# Side-chain edits in a nanobody against a GRAM domain-containing protein

The target is a GRAM domain-containing protein from Bacteroidota.

Target sequence: MRINLKANEVVIKATDTLHTSGTDETKGKLIMTNQRLYFKSLKSGEDHRNFEILPGEIRDILFYNVLSIIPRGLDLVTSDGKKLRFSMKNRKEWCRQIALMG

Starting nanobody, numbered sequentially rather than by an antibody scheme: EVQLLESGGGEVQPGGSLRLSCAASGFSISTYMMSWYRQAPGKQREWVSHILGSGPTFYAESVKGRFTISRDNAKNTLYLQMSSLRAEDTAVYYCARAGPGGGGGGYVWGQGTLVTVKP

This is the structural model for those sequences.
């Protein structure tokens, strides 16, 4: 996995994830650094699906489940009201660490 | 205009209790992650607690079991109930809102309210 780190940027954690936006589902890695979140797609030839999320763009975090009760992941609610969905284990720890980035 | 105004700080004995309030204006707190931070003299600002728009709450280990974050959406006000206060809880406490309104870098901050725990 490759990511171009900014000055004074260090990786804090990463997880395999299924990212959902609208009807698109993309397998990849969600990477947290001290400065941003970054999604990197694992699909061959899909670098255009990579993106960063700055802490200032996140206004809220929602937890989501499968079968209504089984924890699956979280949605990042961005300032424009869009939901960026990421599956993960330990979603509470990710939520806590995201708040610390602010 | 987005503003946060903390109140309820003061002087209290060890073991005592205090409730901080944060009146929000210019936005609805029900759709934002809201947080409390504190800064003791000579130290960096540290995270204390946050509450998601949907309700889940999170706490720093140093305050878990003693502090409770809550909100009243009808009054657009965030609270921090502090119990079993200790000298190390002495700090200026800041209310914070996640997301834009604070110029690109993240959170919107209040001016702070001082909590002093004295023997």
């Amino acid at each position: 996995m490759r990511i171009n780190l900014k000055a004074n940027e260090v990786v804090i954690k990463a997880t395999d994830t299924l990212h959902t936006s609208g009807t698109d589902e993309t397998k990849g890695k969600l990477i947290m650094t001290n400065q941003r979140l970054y999604f990197k797609s694992l699909k061959s030839g899909e670098d255009h699906r990579n993106f960063e999320i700055l802490p200032g763009e996140i206004r809220d975090i929602l937890f989501y489940n499968v079968l209504s009760i089984i924890p699956r992941g979280l949605d990042l609610v961005t300032s424009d009201g869009k939901k960026l969905r990421f599956s993960m284990k330990n979603r509470k720890e990710w939520c806590r660490q995201i708040a610390l980035m602010g | 205009e987005v503003q946060l105004l903390e109140s309820g700080g003061g002087e209290v004995q060890p073991g005592g209790s205090l409730r901080l309030s944060c009146a929000a204006s210019g936005f609805s707190i029900s759709t934002y992650m809201m947080s409390w931070y504190r800064q003791a003299p000579g130290k960096q600002r540290e995270w204390v607690s946050h509450i998601l728009g949907s309700g889940p709450t999170f706490y720093a280990e140093s305050v878990k079991g003693r502090f409770t974050i809550s909100r009243d959406n009808a009054k657009n006000t965030l609270y921090l109930q502090m119990s079993s206060l200790r000298a190390e809880d002495t700090a200026v406490y800041y209310c914070a809102r996640a997301g834009p309104g604070g110029g690109g870098g993240g959170y919107v901050w209040g001016q702070g309210t001082l909590v002093t725990v004295k023997p």

All structures and binding effects described here are computed, not measured.

## 1. Gly99→Asn

Binder Gly99, in CDR3, forms a main-chain hydrogen bond with target Ile58. With Gly99→Asn, the nanobody is predicted to grip the target worse. The mutant cannot be placed reliably, perhaps because this position lacks room for a side chain, and the starting design remains the parent.

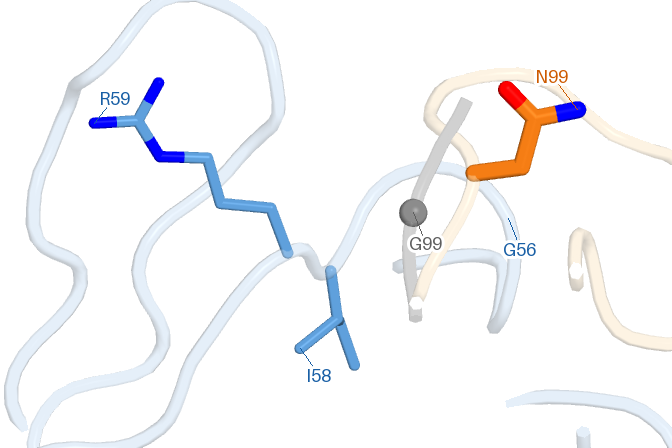
Gly99→Asn overlaid on the parent's pose, with the old residue gray, the new one orange and target Gly56, Ile58 and Arg59 blue. In every panel, a dashed line is a polar contact in that particular model; a bond that most other predictions lack is treated as absent in the text.

## 2. Gly106→Tyr

Gly106 of CDR3 only grazes target Gly56. When introduced into the parent, Gly106→Tyr has essentially no effect on predicted binding. The ring lies against target Pro55 and Gly56, but this contact apparently adds little, and the edit is dropped.

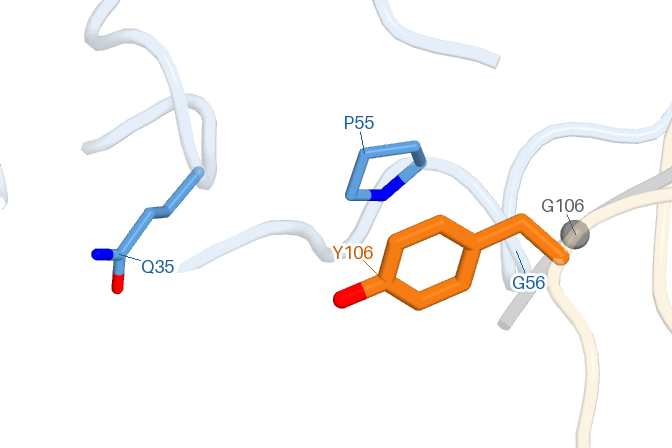
Gly106→Tyr with target Gln35, Pro55 and Gly56.

## 3. Gly53→Ser

In CDR2, Gly53 hydrogen-bonds through its backbone to target Asp60. The modelled grip of the Gly53→Ser mutant tightens, and it becomes the parent.

Serine keeps that bond and adds another through its hydroxyl, so the gain plausibly comes from holding the carboxylate at two points. Elsewhere, binder Thr31 gains a hydrogen bond to target Arg59 and binder Met33 meets target Asp60, while binder Gly99 loses its bond to target Ile58.

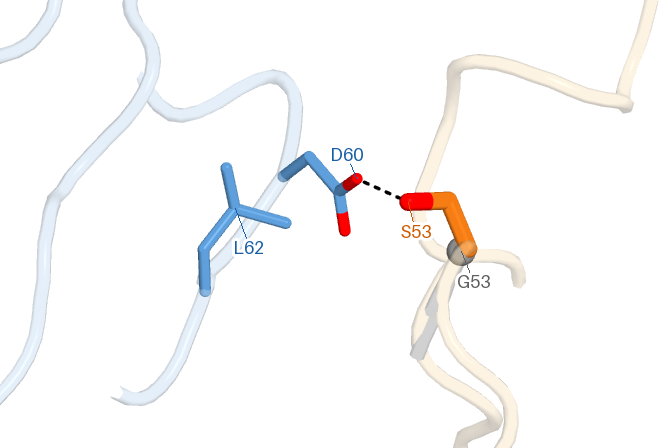
Gly53→Ser with target Asp60 and Leu62.

## 4. Tyr32→Asp

Tyr32 of CDR1 rests against target Arg59. For predicted binding, Tyr32→Asp is detrimental, and the parent stands. Aspartate retains the contact and forms a salt bridge, but binder Thr31 loses its hydrogen bonds to that arginine, and binder Trp47 leaves target Arg96. The charge pair seemingly cannot repay these losses.

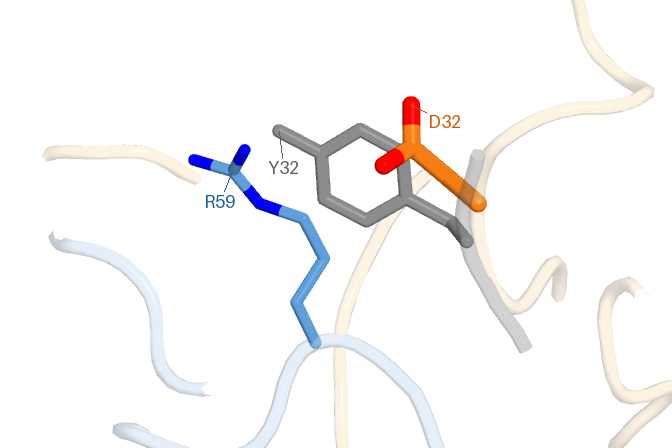
Tyr32→Asp beside target Arg59.

## 5. Ala98→Asp

Ala98 of CDR3 lightly brushes target Gly56, Ile58 and Arg59. In our computational screen, Ala98→Asp is predicted to weaken binding greatly, and it is discarded. No dependable complex emerges. Even with an arginine nearby, a carboxylate may be too large or too costly to desolvate here.

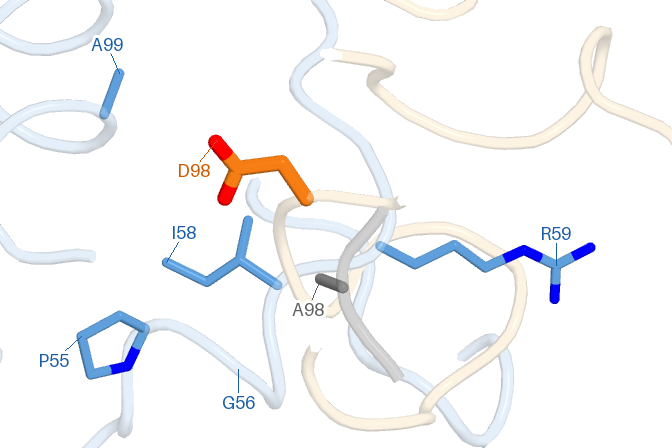
Ala98→Asp overlaid on the parent's pose, with target Pro55, Gly56, Ile58, Arg59 and Ala99.

## 6. Leu52→Tyr

Leu52 of CDR2 sits against a hydrophobic patch formed by target Ile61, Phe63 and Cys95. With Leu52→Tyr, the binder is expected to grip far worse, so leucine stays. The mutant's placement is uncertain, but a long, rigid ring probably overfills a space that suits leucine.

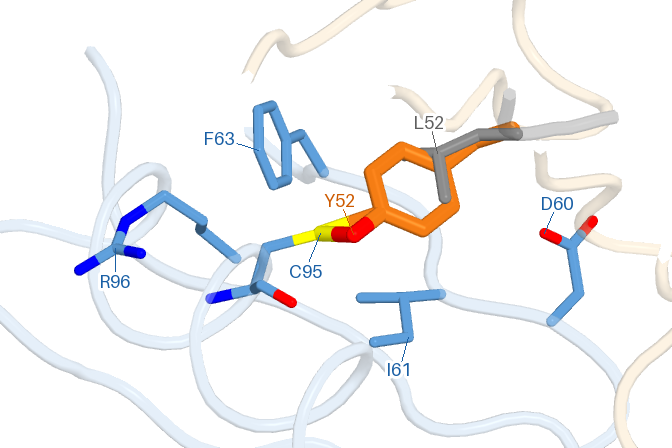
Leu52→Tyr among target Asp60, Ile61, Phe63, Cys95 and Arg96.

## 7. Phe58→His

Phe58, also in CDR2, contacts target Phe63, Lys92 and Cys95. Introducing Phe58→His severely impairs computed binding, and the edit is rejected. There is no trustworthy geometry to inspect, although a smaller, polar ring is presumably a poor partner for this largely nonpolar surface.

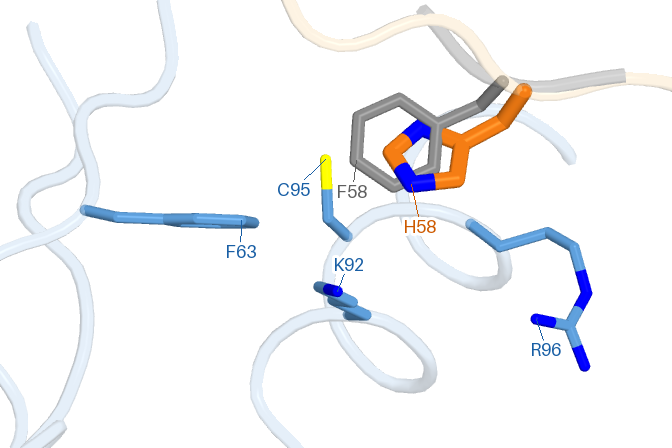
Phe58→His with target Phe63, Lys92, Cys95 and Arg96.

## 8. Gly105→Met

Gly105 of CDR3 makes marginal contact with target Gly56. The predicted grip of the Gly105→Met mutant neither tightens nor loosens appreciably, and the parent is retained. Methionine finds no lasting partner, which suggests a peripheral position. Binder Met33 and Tyr107 lose contact with target Asp60 and Gly102, respectively, at no evident cost.

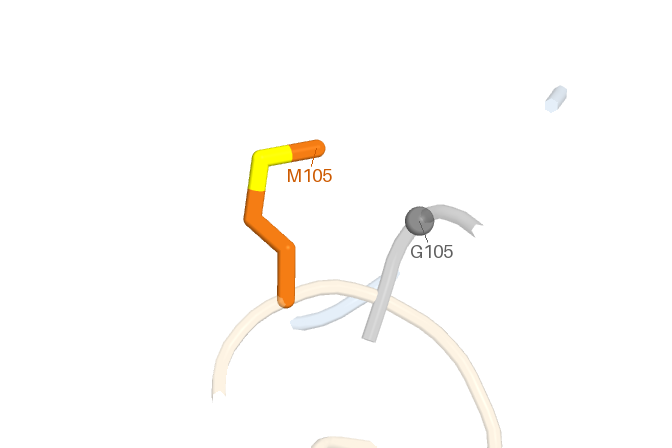
Gly105→Met with the parent overlaid on the mutant's pose and no target residue near enough to draw.

## 9. Leu52→Trp

This edit puts an indole where binder Leu52 meets target Ile61, Phe63 and Cys95. For modelled binding, Leu52→Trp is strongly detrimental, and it is not kept. As with tyrosine, no convincing complex results, consistent with a site too confined for large aromatic rings.

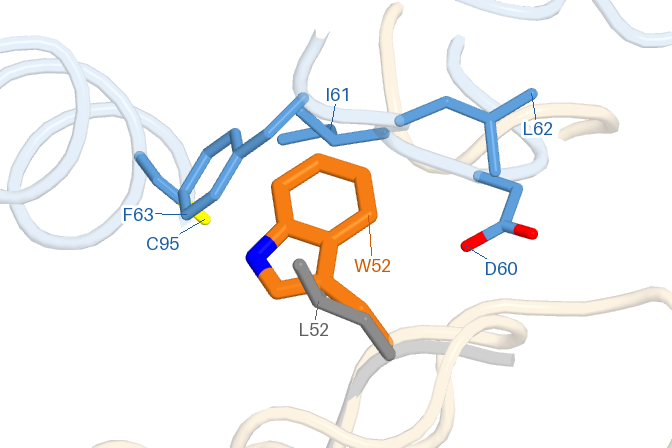
Leu52→Trp overlaid on the parent's pose, with target Asp60, Ile61, Leu62, Phe63 and Cys95.

## 10. Phe58→Tyr

Here a hydroxyl is added to the binder ring that touches target Phe63, Lys92 and Cys95. Our screen predicts that Phe58→Tyr weakens binding sharply, so phenylalanine remains. The mutant has no well-defined docking. Taken with the histidine result, this suggests that the site disfavors polar groups on the ring.

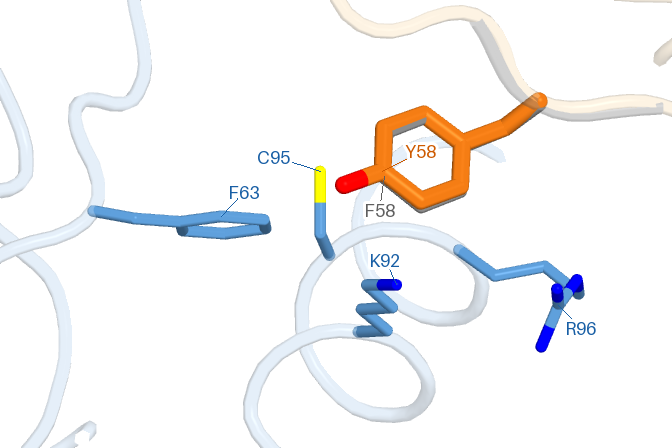
Phe58→Tyr overlaid on the parent's pose, with target Phe63, Lys92, Cys95 and Arg96.

## 11. Gly99→Thr

In the current parent, binder Gly99 shares a main-chain hydrogen bond with target Gly56. With Gly99→Thr, the nanobody is predicted to grip far worse, and the edit is set aside. The bound arrangement is unresolved, but a β-branched residue may obstruct the close backbone approach that glycine allows.

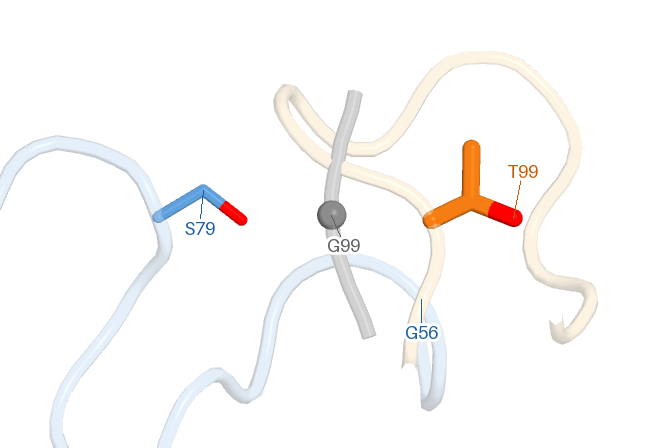
Gly99→Thr with target Gly56 and Ser79.

## 12. Pro56→Glu

Pro56 of CDR2 has no persistent contact with the target. When introduced into this binder, Pro56→Glu improves predicted binding, and it joins Ser53 in the new parent.

Glutamate lies against target Phe63 and forms a salt bridge with target Lys92, while binder Met33 loses contact with target Asp60. The likely benefit is that an idle position now complements the rim of the hydrophobic patch, offering methylene groups to the ring and a negative charge to the lysine.

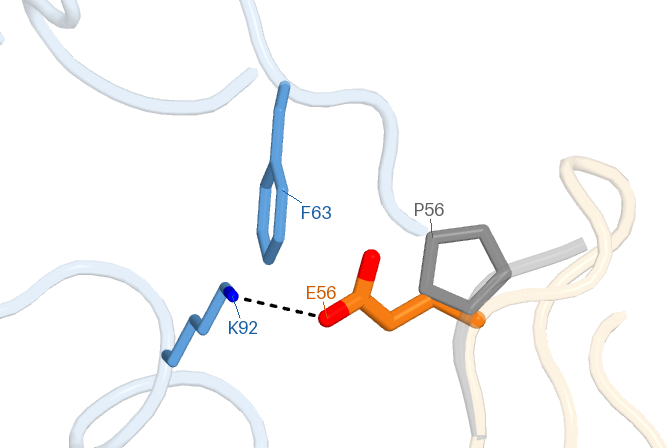
Pro56→Glu with target Phe63 and Lys92.

## 13. Tyr107→His

Tyr107 of CDR3 leans on target Pro55 and Gly56. The computed grip of the Tyr107→His mutant loosens, leaving the parent unchanged. Histidine holds no stable contact, perhaps because its reach is shorter. Binder Ala98 and Gly99 release target Gly56, and the loop instead touches target Arg59 and Ser79.

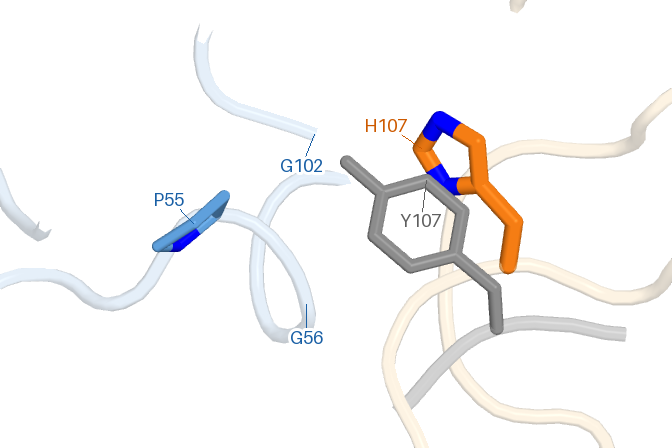
Tyr107→His with target Pro55, Gly56 and Gly102.

## 14. Pro100→Gly

Pro100 of CDR3 only skims target Ser79. For predicted binding, Pro100→Gly is beneficial, and it is carried forward with Ser53 and Glu56.

The glycine forms a main-chain hydrogen bond with target Gly56. Proline lacks an amide hydrogen and restricts the backbone, so its replacement probably helps by supplying a donor, freeing the loop, or both.

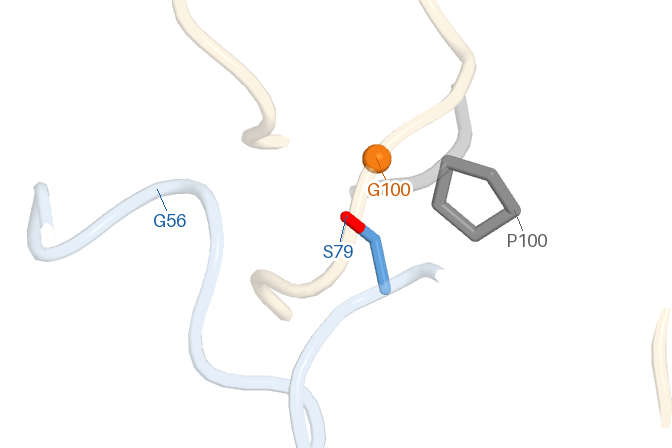
Pro100→Gly with target Gly56 and Ser79.

## 15. Tyr107→His in the Gly100 parent

Binder Tyr107 now touches target Pro55, Gly56 and Gly102. In our screen, Tyr107→His is predicted to leave binding about the same, and tyrosine is kept.

Histidine again lacks a steady partner, and binder Gly99 shifts its bond from target Gly56 to Ile58. This time, however, binder Gly101 gains a backbone bond to target Gly56, so the more flexible loop may compensate.

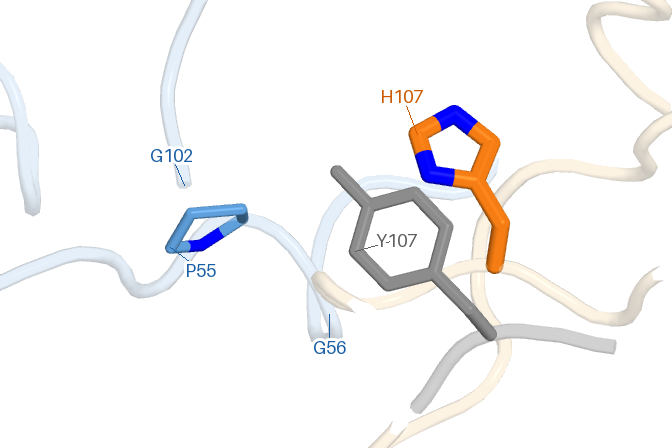
Tyr107→His in the Gly100 parent, with target Pro55, Gly56 and Gly102.

## 16. Ser53→Gly

Binder Ser53 engages target Asp60 through both backbone and hydroxyl. With the reversion Ser53→Gly, the binder is predicted to grip far worse, so serine stays. Only the backbone bond survives, binder Met33 leaves target Ile61, and CDR3 contacts shift. This supports the inference that the hydroxyl helps anchor the interface.

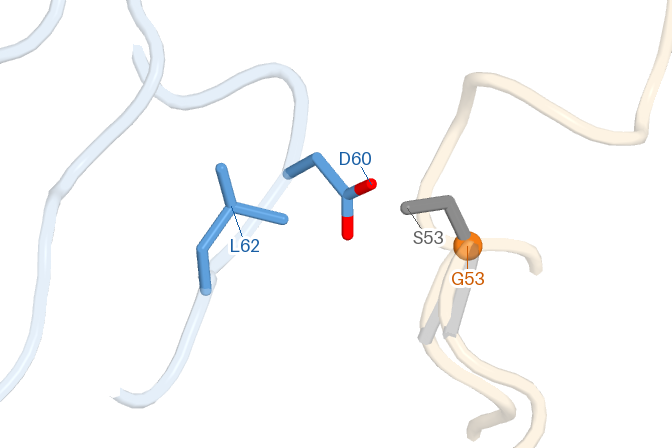
Ser53→Gly with target Asp60 and Leu62.

## 17. Glu56→Tyr

Binder Glu56 touches target Phe63 and pairs with target Lys92. Placed in the parent, Glu56→Tyr impairs modelled binding and is not adopted. Tyrosine preserves the packing but forfeits the salt bridge, suggesting that charge matters here. Framework Tyr37 also loses its hydrogen bond to target Ala99, which may contribute.

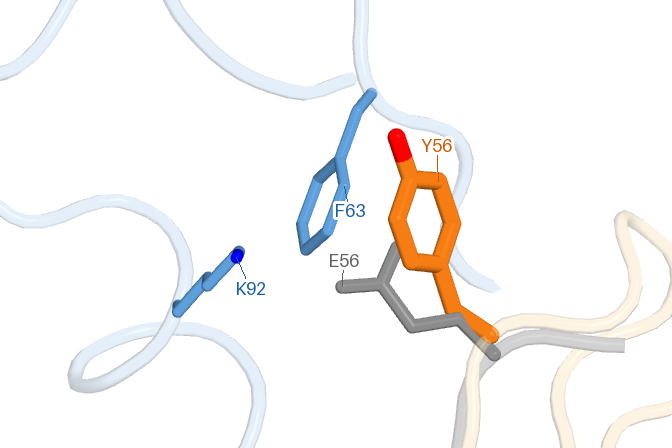
Glu56→Tyr with target Phe63 and Lys92.

## 18. Leu52→Ile

In this parent, binder Leu52 contacts target Ile61 and Cys95. The predicted grip of the Leu52→Ile mutant loosens, and leucine is retained. Of the two partners, isoleucine reaches only target Ile61. Because the isomers are equal in size, shape appears to matter as well as bulk.

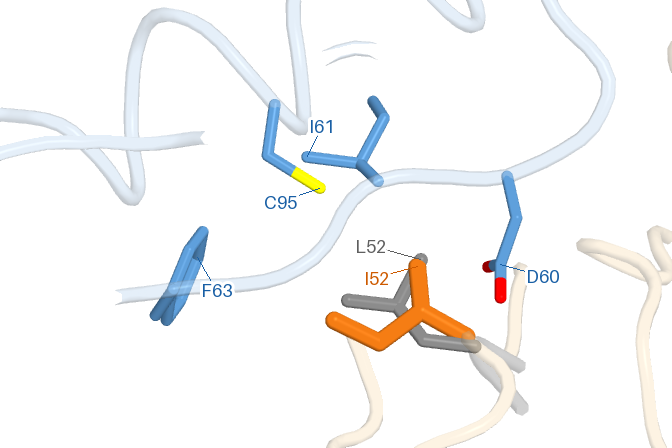
Leu52→Ile with target Asp60, Ile61, Phe63 and Cys95.

## 19. Gly99→Phe

The parent's Gly99 still bonds to the backbone of target Gly56. For computed binding, Gly99→Phe is highly detrimental, and glycine stays. Phenylalanine makes no sustained contact, and binder Tyr37 and Tyr107 both lose target Gly102. Since asparagine and threonine also fare poorly, the position probably needs glycine's small size or backbone freedom.

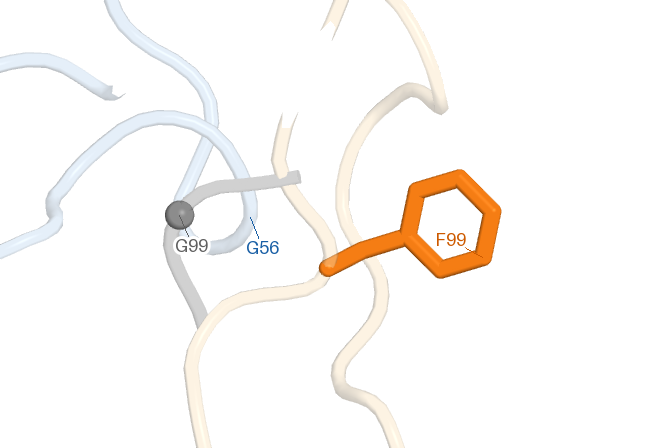
Gly99→Phe near target Gly56, with the parent overlaid on the mutant's pose.

## What the predictions favor

The highest-ranked design is Gly53→Ser + Pro56→Glu + Pro100→Gly. It is predicted to bind far better than the starting nanobody, with a confidently modelled interface.

Final sequence: EVQLLESGGGEVQPGGSLRLSCAASGFSISTYMMSWYRQAPGKQREWVSHILSSGETFYAESVKGRFTISRDNAKNTLYLQMSSLRAEDTAVYYCARAGGGGGGGGYVWGQGTLVTVKP

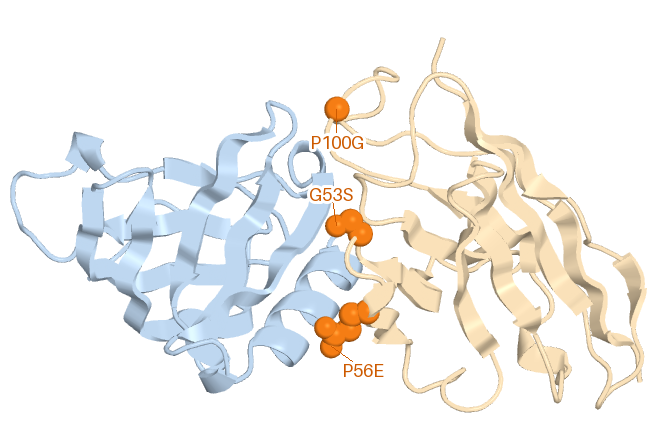
The final complex, with the target pale blue, the binder pale orange and side chains that differ from the start as orange spheres.

In CDR2, the predictions favor closely fitting nonpolar side chains: Leu52 against target Ile61 and Cys95, and binder Phe58 against target Phe63, Lys92 and Cys95. Beside these, they favor a small hydrogen-bond donor at binder position 53 for target Asp60, and an acidic residue at binder position 56 for target Lys92.

In CDR3, they favor glycines at positions 99 and 100, whose backbones bond to target Gly56, next to a small alanine at binder position 98. Binder Tyr107 seems less important once Gly100 is present, and the larger residues tried at 105 and 106 add nothing. CDR1 residues Thr31, Tyr32 and Met33 gather around target Arg59. Binder Tyr37, Trp47 and His50, which are not varied, cover the target helix around Ala99.

For the binder, the predictions argue against large rings or β-branching at 52, polar rings at 58, aspartate at 32 or 98, and replacing glycine at 99.